A tyrosine on one of its helices is the landmark of this site on the acetoin utilization protein AcuB, from Alicyclobacillaceae. Around it lie hydrophobic side chains and scattered charges, with strands and loops beyond. The binder is a helical miniprotein of 72 residues. Every structure and effect described here comes from computation, and none has been measured.

Target sequence: MLVEQIMTREVVTLSPDNTLQEALDLSHHHRLRHLPVVQDGLLVGLISDRDLRAAAPSTLEQAESDQILHDIRVEQLMIKDVITAHPLDFVEDAAAQIYKHSVGCLPVVSQGKLTGIVTERDILRNLVEMMGVNAPTSRIEVEVPDKTGMLANISDLLRARRINTSAVMVFPSAKEGYRTIVFRIRTMDPRRFIQDIEAAGYRVVGHPSMMTDGEV

Starting binder: DEIEEIMEALNKEVEEFEENGEEIDPFMAAILVAMRSARRDGEDVELARFLKNMFERLVKAKERERRRRKRR

Predicted starting complex, target first:
Amino acid sequence: MLVEQIMTREVVTLSPDNTLQEALDLSHHHRLRHLPVVQDGLLVGLISDRDLRAAAPSTLEQAESDQILHDIRVEQLMIKDVITAHPLDFVEDAAAQIYKHSVGCLPVVSQGKLTGIVTERDILRNLVEMMGVNAPTSRIEVEVPDKTGMLANISDLLRARRINTSAVMVFPSAKEGYRTIVFRIRTMDPRRFIQDIEAAGYRVVGHPSMMTDGEV
Amino acid sequence: DEIEEIMEALNKEVEEFEENGEEIDPFMAAILVAMRSARRDGEDVELARFLKNMFERLVKAKERERRRRKRR
Repeated sequence: MLVEQIMTREVVTLSPDNTLQEALDLSHHHRLRHLPVVQDGLLVGLISDRDLRAAAPSTLEQAESDQILHDIRVEQLMIKDVITAHPLDFVEDAAAQIYKHSVGCLPVVSQGKLTGIVTERDILRNLVEMMGVNAPTSRIEVEVPDKTGMLANISDLLRARRINTSAVMVFPSAKEGYRTIVFRIRTMDPRRFIQDIEAAGYRVVGHPSMMTDGEV
Repeated sequence: DEIEEIMEALNKEVEEFEENGEEIDPFMAAILVAMRSARRDGEDVELARFLKNMFERLVKAKERERRRRKRR
């Protein structure tokens, strides 16, 4: 999965010359936690809603508040050494950068030009969709020998039943010489598929969903 | 409350994993980042448990791989 496949493409941006008031208004209106700063099509900075609120004056003295809101420029508050991703980066590598650098997002740039933004929420959404957790799917866990062609053998059984898949994941098995393949399949009745797997000589590792009453 | 317990247990497991000289790989990082978003956005407890269980499976898999190398 590439960053360009999950990133937010329509990014609300600021100019270095925008005022603190303008930045606060955009952040509030769009409910944004991070705003890239762009000049002449190039990414030049990043600012968070937290940074904007920290710079915002108290409402106790309104005349001074109005002057500060209009006198302070985004350029004065923004982070200039911005950690970014490329559209062709893998999502997990972008997530590793978010984790390593303790940031909430990465602006996505190609040749200096802003093409999108990837956030922690985009990564969560991608994992949820990839795992099919919120979809009407069945989760089937199959233990297979650690040999070439095992995924293809199981996939032939799915093909024969015309069952579409939402996700396929491969894990090491606790059993020496074996692998576990986890399928999210687009059927609410997997019983015949399970029978096919067992008839082919593979073990189905119980029903892993705790939300299915009477199964475990 | 329960999500905070899950987060604390997860953070402790990360500390132990790194103290053992293991490195958080990109997929493990994605799970940790997703968990931070799930907590902040108020997602349900079942999603938080799911993410924690995925992380634990990866930790156990890396421990098995390390033991297998020691036997060789």

In the starting model, the binder's second helix lies against the target's Tyr99, Glu120 and Leu124, while its third runs from the target's Met131 toward Ala174. Below, residues numbered above 72 belong to the target, as does Arg33; all others are the binder's. Each candidate makes several changes to the template, the best design so far.

Does I24T/E43K/L47Y raise predicted binding?

Result: It doesn't; it lowers it sharply. Thr24 still meets the target's Tyr99, and Tyr47 keeps leucine's contact with Val128 while reaching Val133 and hydrogen bonding to Asn134. However, Glu43, which grazed Leu124, becomes a lysine near the target's Arg121. Repulsion between those positive charges may outweigh the gains.

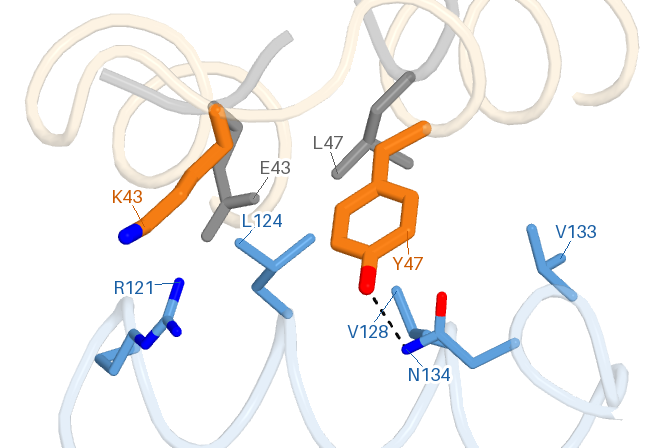
L47Y and E43K near the target's Arg121, Val128 and Asn134, with old side chains gray, new ones orange and target residues blue. Each close-up shows one of several predicted models, with close polar atoms joined by dashes; the description keeps to bonds found in a majority of the models.

Does D41E/E46R/F50A compromise predicted recognition of the target?

Result: No, recognition improves, and this candidate becomes the template. Glu41 preserves the salt bridge to the target's Arg121, position 46 makes no lasting contact either way, and Ala50 gives up phenylalanine's contacts with Met131 and Val133. These contacts don't explain the gain, though the aromatic ring appears dispensable.

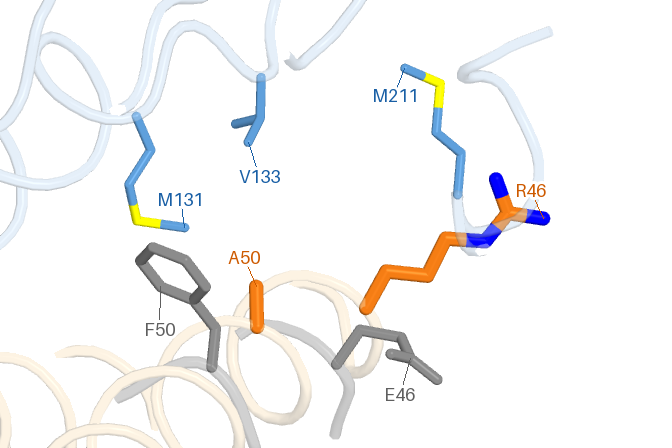
F50A and E46R with the target's Met131, Val133 and Met211.

How does modelled binding shift, if at all, with P26D/L51A/L58D?

Result: It shifts far downward, and no reliable complex emerges. Pro26, early in the second helix, rested against the target's Glu92 and Ala96, so aspartate would bring negative charge to an acidic spot. Leu51 and Leu58 had little or no target contact, but replacing them could weaken the binder's own fold.

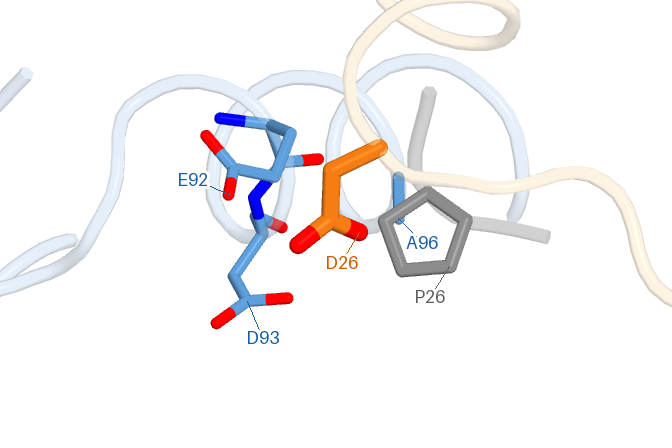
P26D laid onto the earlier pose, beside the target's Glu92, Asp93 and Ala96.

Does A34M/A38S/E41A compromise expected binding relative to the template?

Result: Yes, severely, leaving the binder's placement uncertain. Both alanines sat against the target's Leu124, where methionine may be too bulky and serine is more polar. Ala41 also cannot form the salt bridge to Arg121.

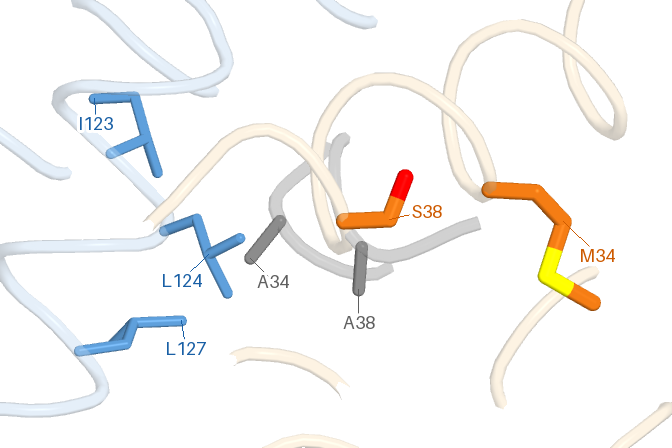
A34M and A38S laid onto the earlier pose, with the target's Ile123, Leu124 and Leu127.

Is A29Y/V33Y/M54R predicted to raise binding?

Result: No, it falls steeply, with no dependable bound structure. Ala29 lay against the target's Ala96 and Tyr99, and Val33 nestled among Ile98, Tyr99, Glu120 and Ile123. Tyrosines probably overfill these spaces, while Arg54 puts a charge where methionine met the target's hydrophobic Met131.

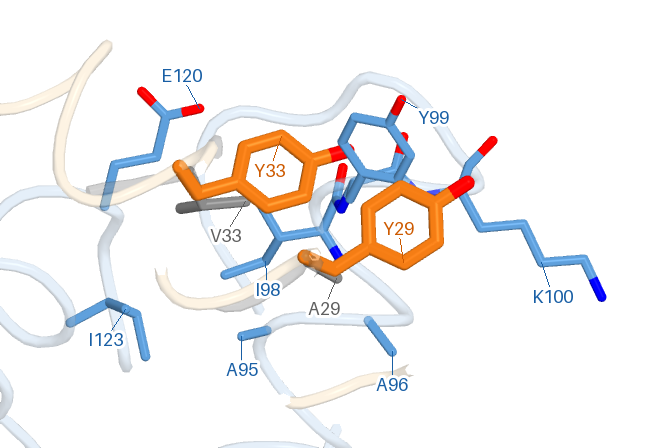
V33Y and A29Y laid onto the earlier pose, near the target's Ala96, Ile98, Tyr99 and Ile123.

Does modelled recognition suffer with E18Q/I31L/E41L?

Result: Yes, it weakens. Positions 18 and 31 keep their faint contacts with the target's Tyr99 and Leu127. Leu41 can lean against Arg121 but cannot pair with its charge, and Glu43 slips off Leu124. The lost salt bridge is the likeliest cost.

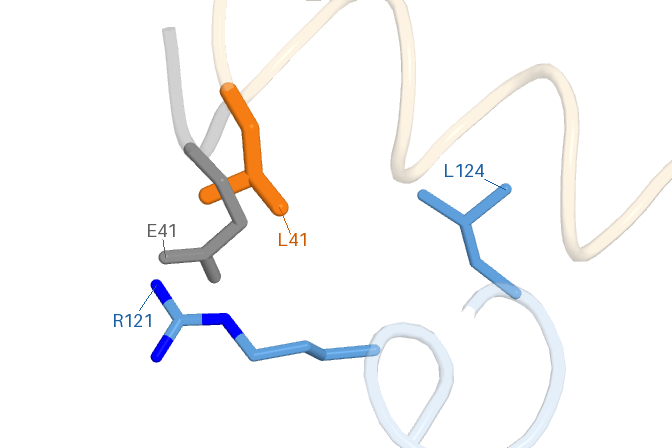
E41L with the target's Arg121 and Leu124.

Which way, if any, does predicted binding move with P26Y/A50R/M54N?

Result: Far downward, and the complex cannot be modelled reliably. A large ring replaces compact Pro26 beside the target's Glu92 and Ala96, and polar Asn54 replaces a hydrophobic partner for Met131. Either could be responsible, as could the long, charged Arg50, where alanine made no sustained contact.

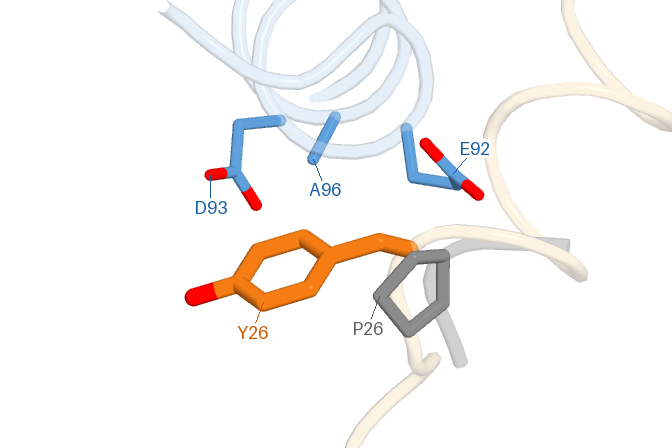
P26Y with the target's Glu92, Asp93 and Ala96.

Compared with the template, does P26K/A38M/R68E compromise computed binding?

Result: Yes, it does. Lys26 keeps proline's contacts and adds a salt bridge to the target's Asp93, and Met38 still touches Leu124, though Glu43 no longer does. Glu68 turns an attraction to the target's Glu176 into a like-charge encounter. Arg71 picks up that bridge, but apparently the new pairings don't cover the losses.

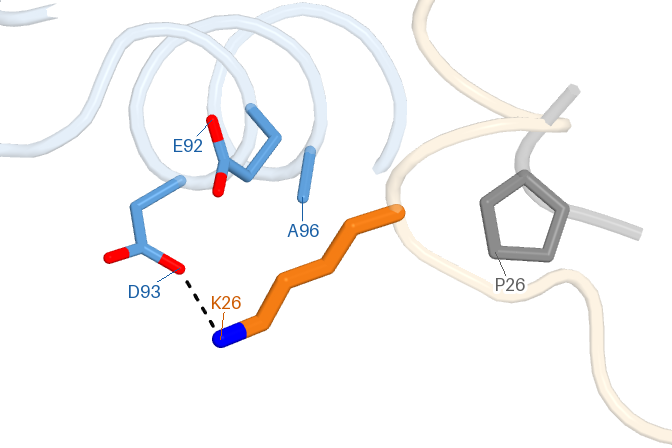
P26K beside the target's Glu92, Asp93 and Ala96.

Does E18D/A30V/A34S raise modelled binding?

Result: It doesn't; binding is about flat, and the template stays. Val30 sits more firmly than alanine did, against the target's Glu92 and Ala95, and small Ser34 keeps the Leu124 contact. Meanwhile Asp18, Ile24 and Ala29 lose touch with Tyr99, so gains and losses may cancel.

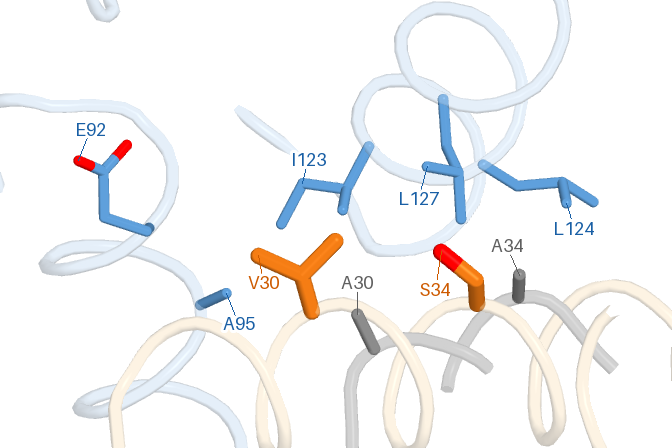
A30V and A34S with the target's Glu92, Ala95 and Leu124.

Is recognition expected to suffer with L32A/R57K/R72F?

Result: Yes, greatly. Lys57 retains arginine's salt bridge to the target's Glu141, and position 72 stays clear of the target. Ala32 still touches Tyr99, but offers the ring much less hydrophobic surface than leucine. That is a plausible cost, although the contacts alone don't account for so large a drop.

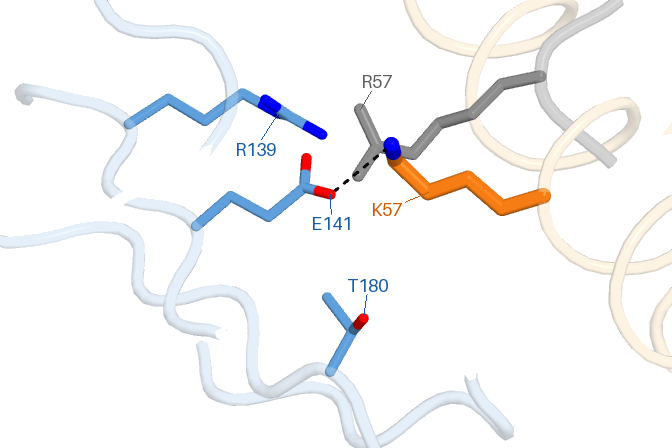
R57K with the target's Arg139, Glu141 and Thr180.

How does predicted binding shift with A30L/R40F/E43M?

Result: It shifts downward. Leu30 firms up contact with the target's Ala95 and Ile123, but Met43 loses Leu124. Phe40 removes a like-charge encounter with the target's Arg33 and also gives up the salt bridge to Glu120, which may be the greater effect.

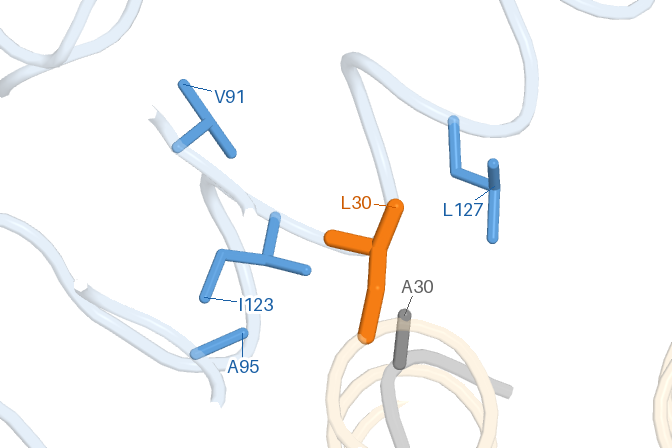
A30L with the target's Val91, Ala95, Ile123 and Leu127.

Does E43V/R57K/R72Q compromise modelled binding relative to the template?

Result: No, it roughly matches the template, which is kept. Val43 loosens the contact with the target's Leu124, Gln72 stays unengaged, and Lys57 holds Glu141 while also touching Phe171. Since lysine is tolerated here, the earlier drop with R57K more likely came from L32A or R72F.

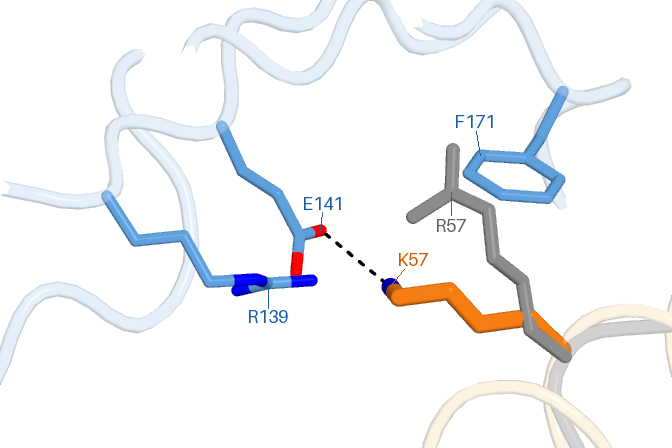
R57K with the target's Arg139, Glu141 and Phe171, the old binder laid onto the new pose.

Does E18R/E41D/R68T raise expected binding?

Result: It doesn't; it lowers it. Arg18 turns a faint contact with the target's Tyr99 into a hydrogen bond. The shorter Asp41, however, pairs with the target's Arg33 instead of Arg121, and Thr68 leaves Glu176 to Arg71. Reverting position 41 may undo part of the earlier gain, though its effect isn't isolated.

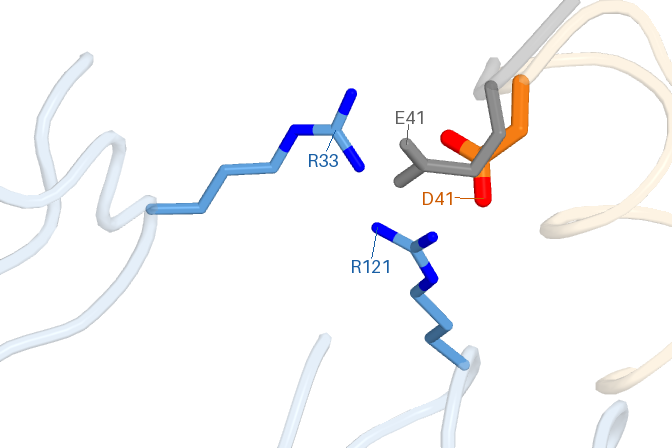
E41D with the target's Arg33 and Arg121.

Does P26G/A30Y/R57Q compromise predicted recognition?

Result: Yes, recognition declines. Tyr30 reaches much farther than alanine, spanning the target's Val91, Ile123, Leu127 and Met130 and hydrogen bonding to Asn126. Yet flexible Gly26 only skims the surface that proline occupied, and neutral Gln57 loses the salt bridge to Glu141. The extra contacts seem insufficient to compensate.

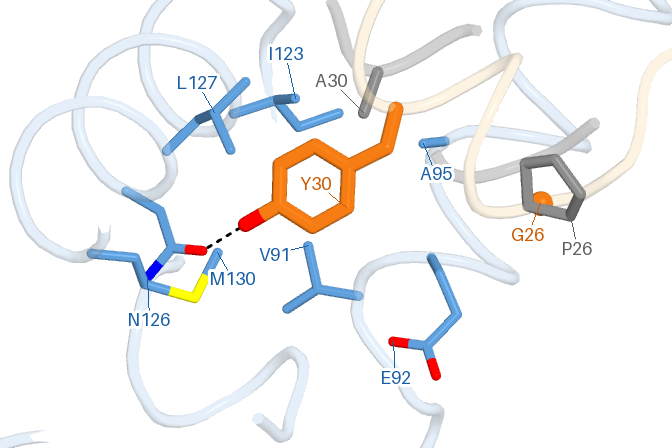
A30Y and P26G with target residues including Glu92, Ile123, Asn126 and Leu127.

What shift in computed binding, if any, follows A30V/V33Q/A61E?

Result: A large one downward, with no trustworthy placement of the binder. Val30 was tolerated before, so suspicion falls on the other changes. Gln33 brings a polar amide into valine's largely hydrophobic niche by the target's Ile98 and Ile123, and Glu61 adds charge where alanine brushed Pro172.

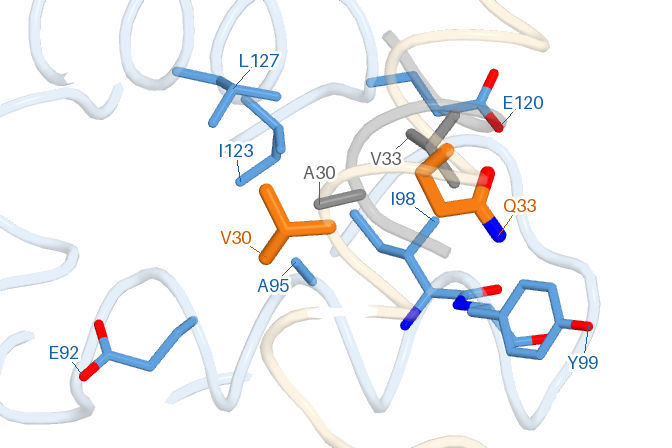
V33Q and A30V near the target's Ala95, Ile98, Tyr99 and Ile123.

Does V33A/A34V/M54I compromise predicted binding relative to the template?

Result: Yes, heavily, and again the bound arrangement is unresolved. All three side chains remain hydrophobic, so shape may be the issue. Ala33 would underfill valine's niche, Val34 could crowd the target's Leu124, and Ile54, facing Met131, branches close to the backbone, which suits a helix less well.

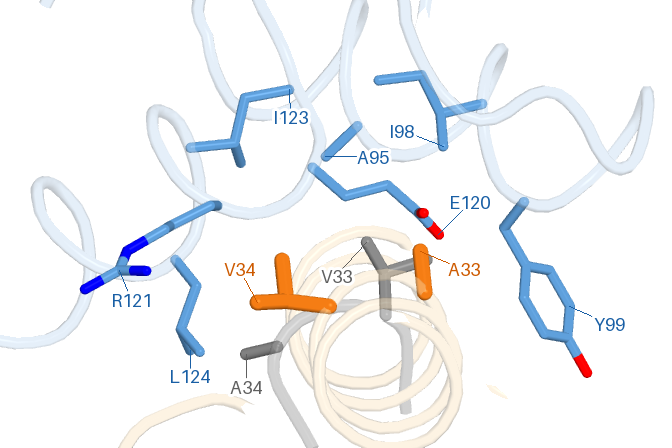
V33A and A34V with the target's Ile98, Tyr99, Ile123 and Leu124.

Does E22N/M54L/R64I raise predicted binding?

Result: It does, and this candidate becomes the template. Position 22 remains away from the target. Leu54 keeps the Met131 contact and adds Val216, while Ile64 settles along the target's Pro172, Ser173 and Ala174, a loop that arginine only grazed. Nearby, Arg68 hydrogen bonds to that loop's backbone and Arg71 pairs with Glu176. A closer fit along the third helix probably explains the gain.

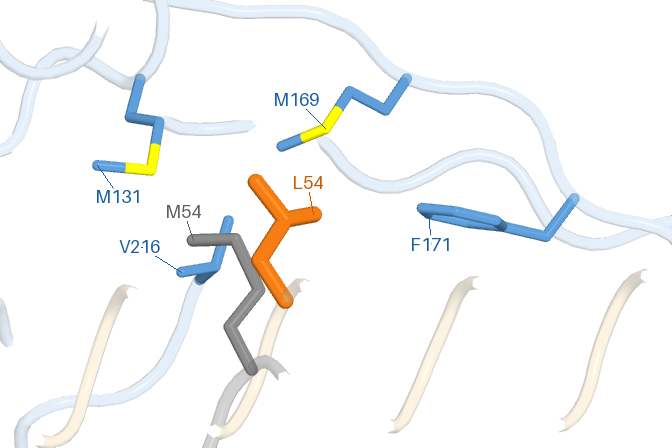
M54L with the target's Met131, Met169, Phe171 and Val216.

This last template is the best design overall, with a confidently modelled interface and better predicted binding than the start. It carries D41E/E46R/F50A and E22N/M54L/R64I.

Final binder: DEIEEIMEALNKEVEEFEENGNEIDPFMAAILVAMRSARREGEDVRLARALKNLFERLVKAKEIERRRRKRR

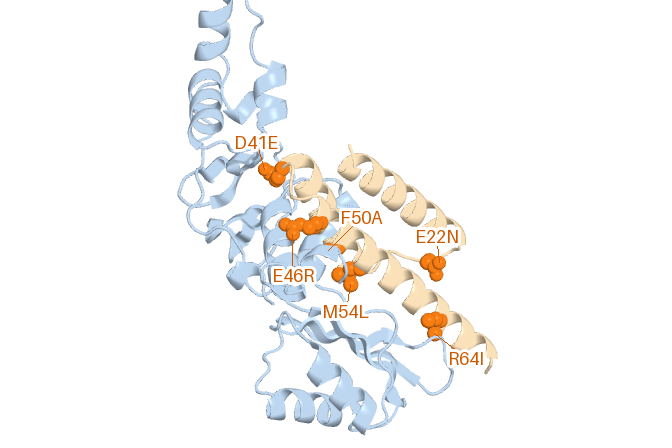
The whole final complex, with the target pale blue, the binder pale orange and side chains that differ from the start as orange spheres.

Because changes always came in groups, the preferences at single positions are inferences. On the binder's second helix, the predictions favor a snug hydrophobic fit: Pro26 by the target's Glu92 and Ala96, small Ala29 and larger Leu32 against Tyr99, Val33 in its niche, and small residues at 34 and 38 over Leu124. Beside this core they favor matched charges, with Arg36 and Arg40 facing the target's Glu120, and Glu41 reaching its Arg121 and Arg33.

On the third helix, they favor Leu47 over the target's Val128, alanine at 50, leucine at 54 against Met131 and Val216, and arginine or lysine at 57 for Glu141. Farther along, hydrophobic Ile64 suits the target's loop at Pro172, with Arg68 and Arg71 engaging its backbone and Glu176.

The predictions argue against resizing Val33 or making it polar, replacing Pro26, enlarging position 34 beyond serine, or putting a polar residue or isoleucine at 54. They also discourage giving up salt bridges, or placing like charges beside the target's Arg121 or Glu176, even when other changes add contacts elsewhere.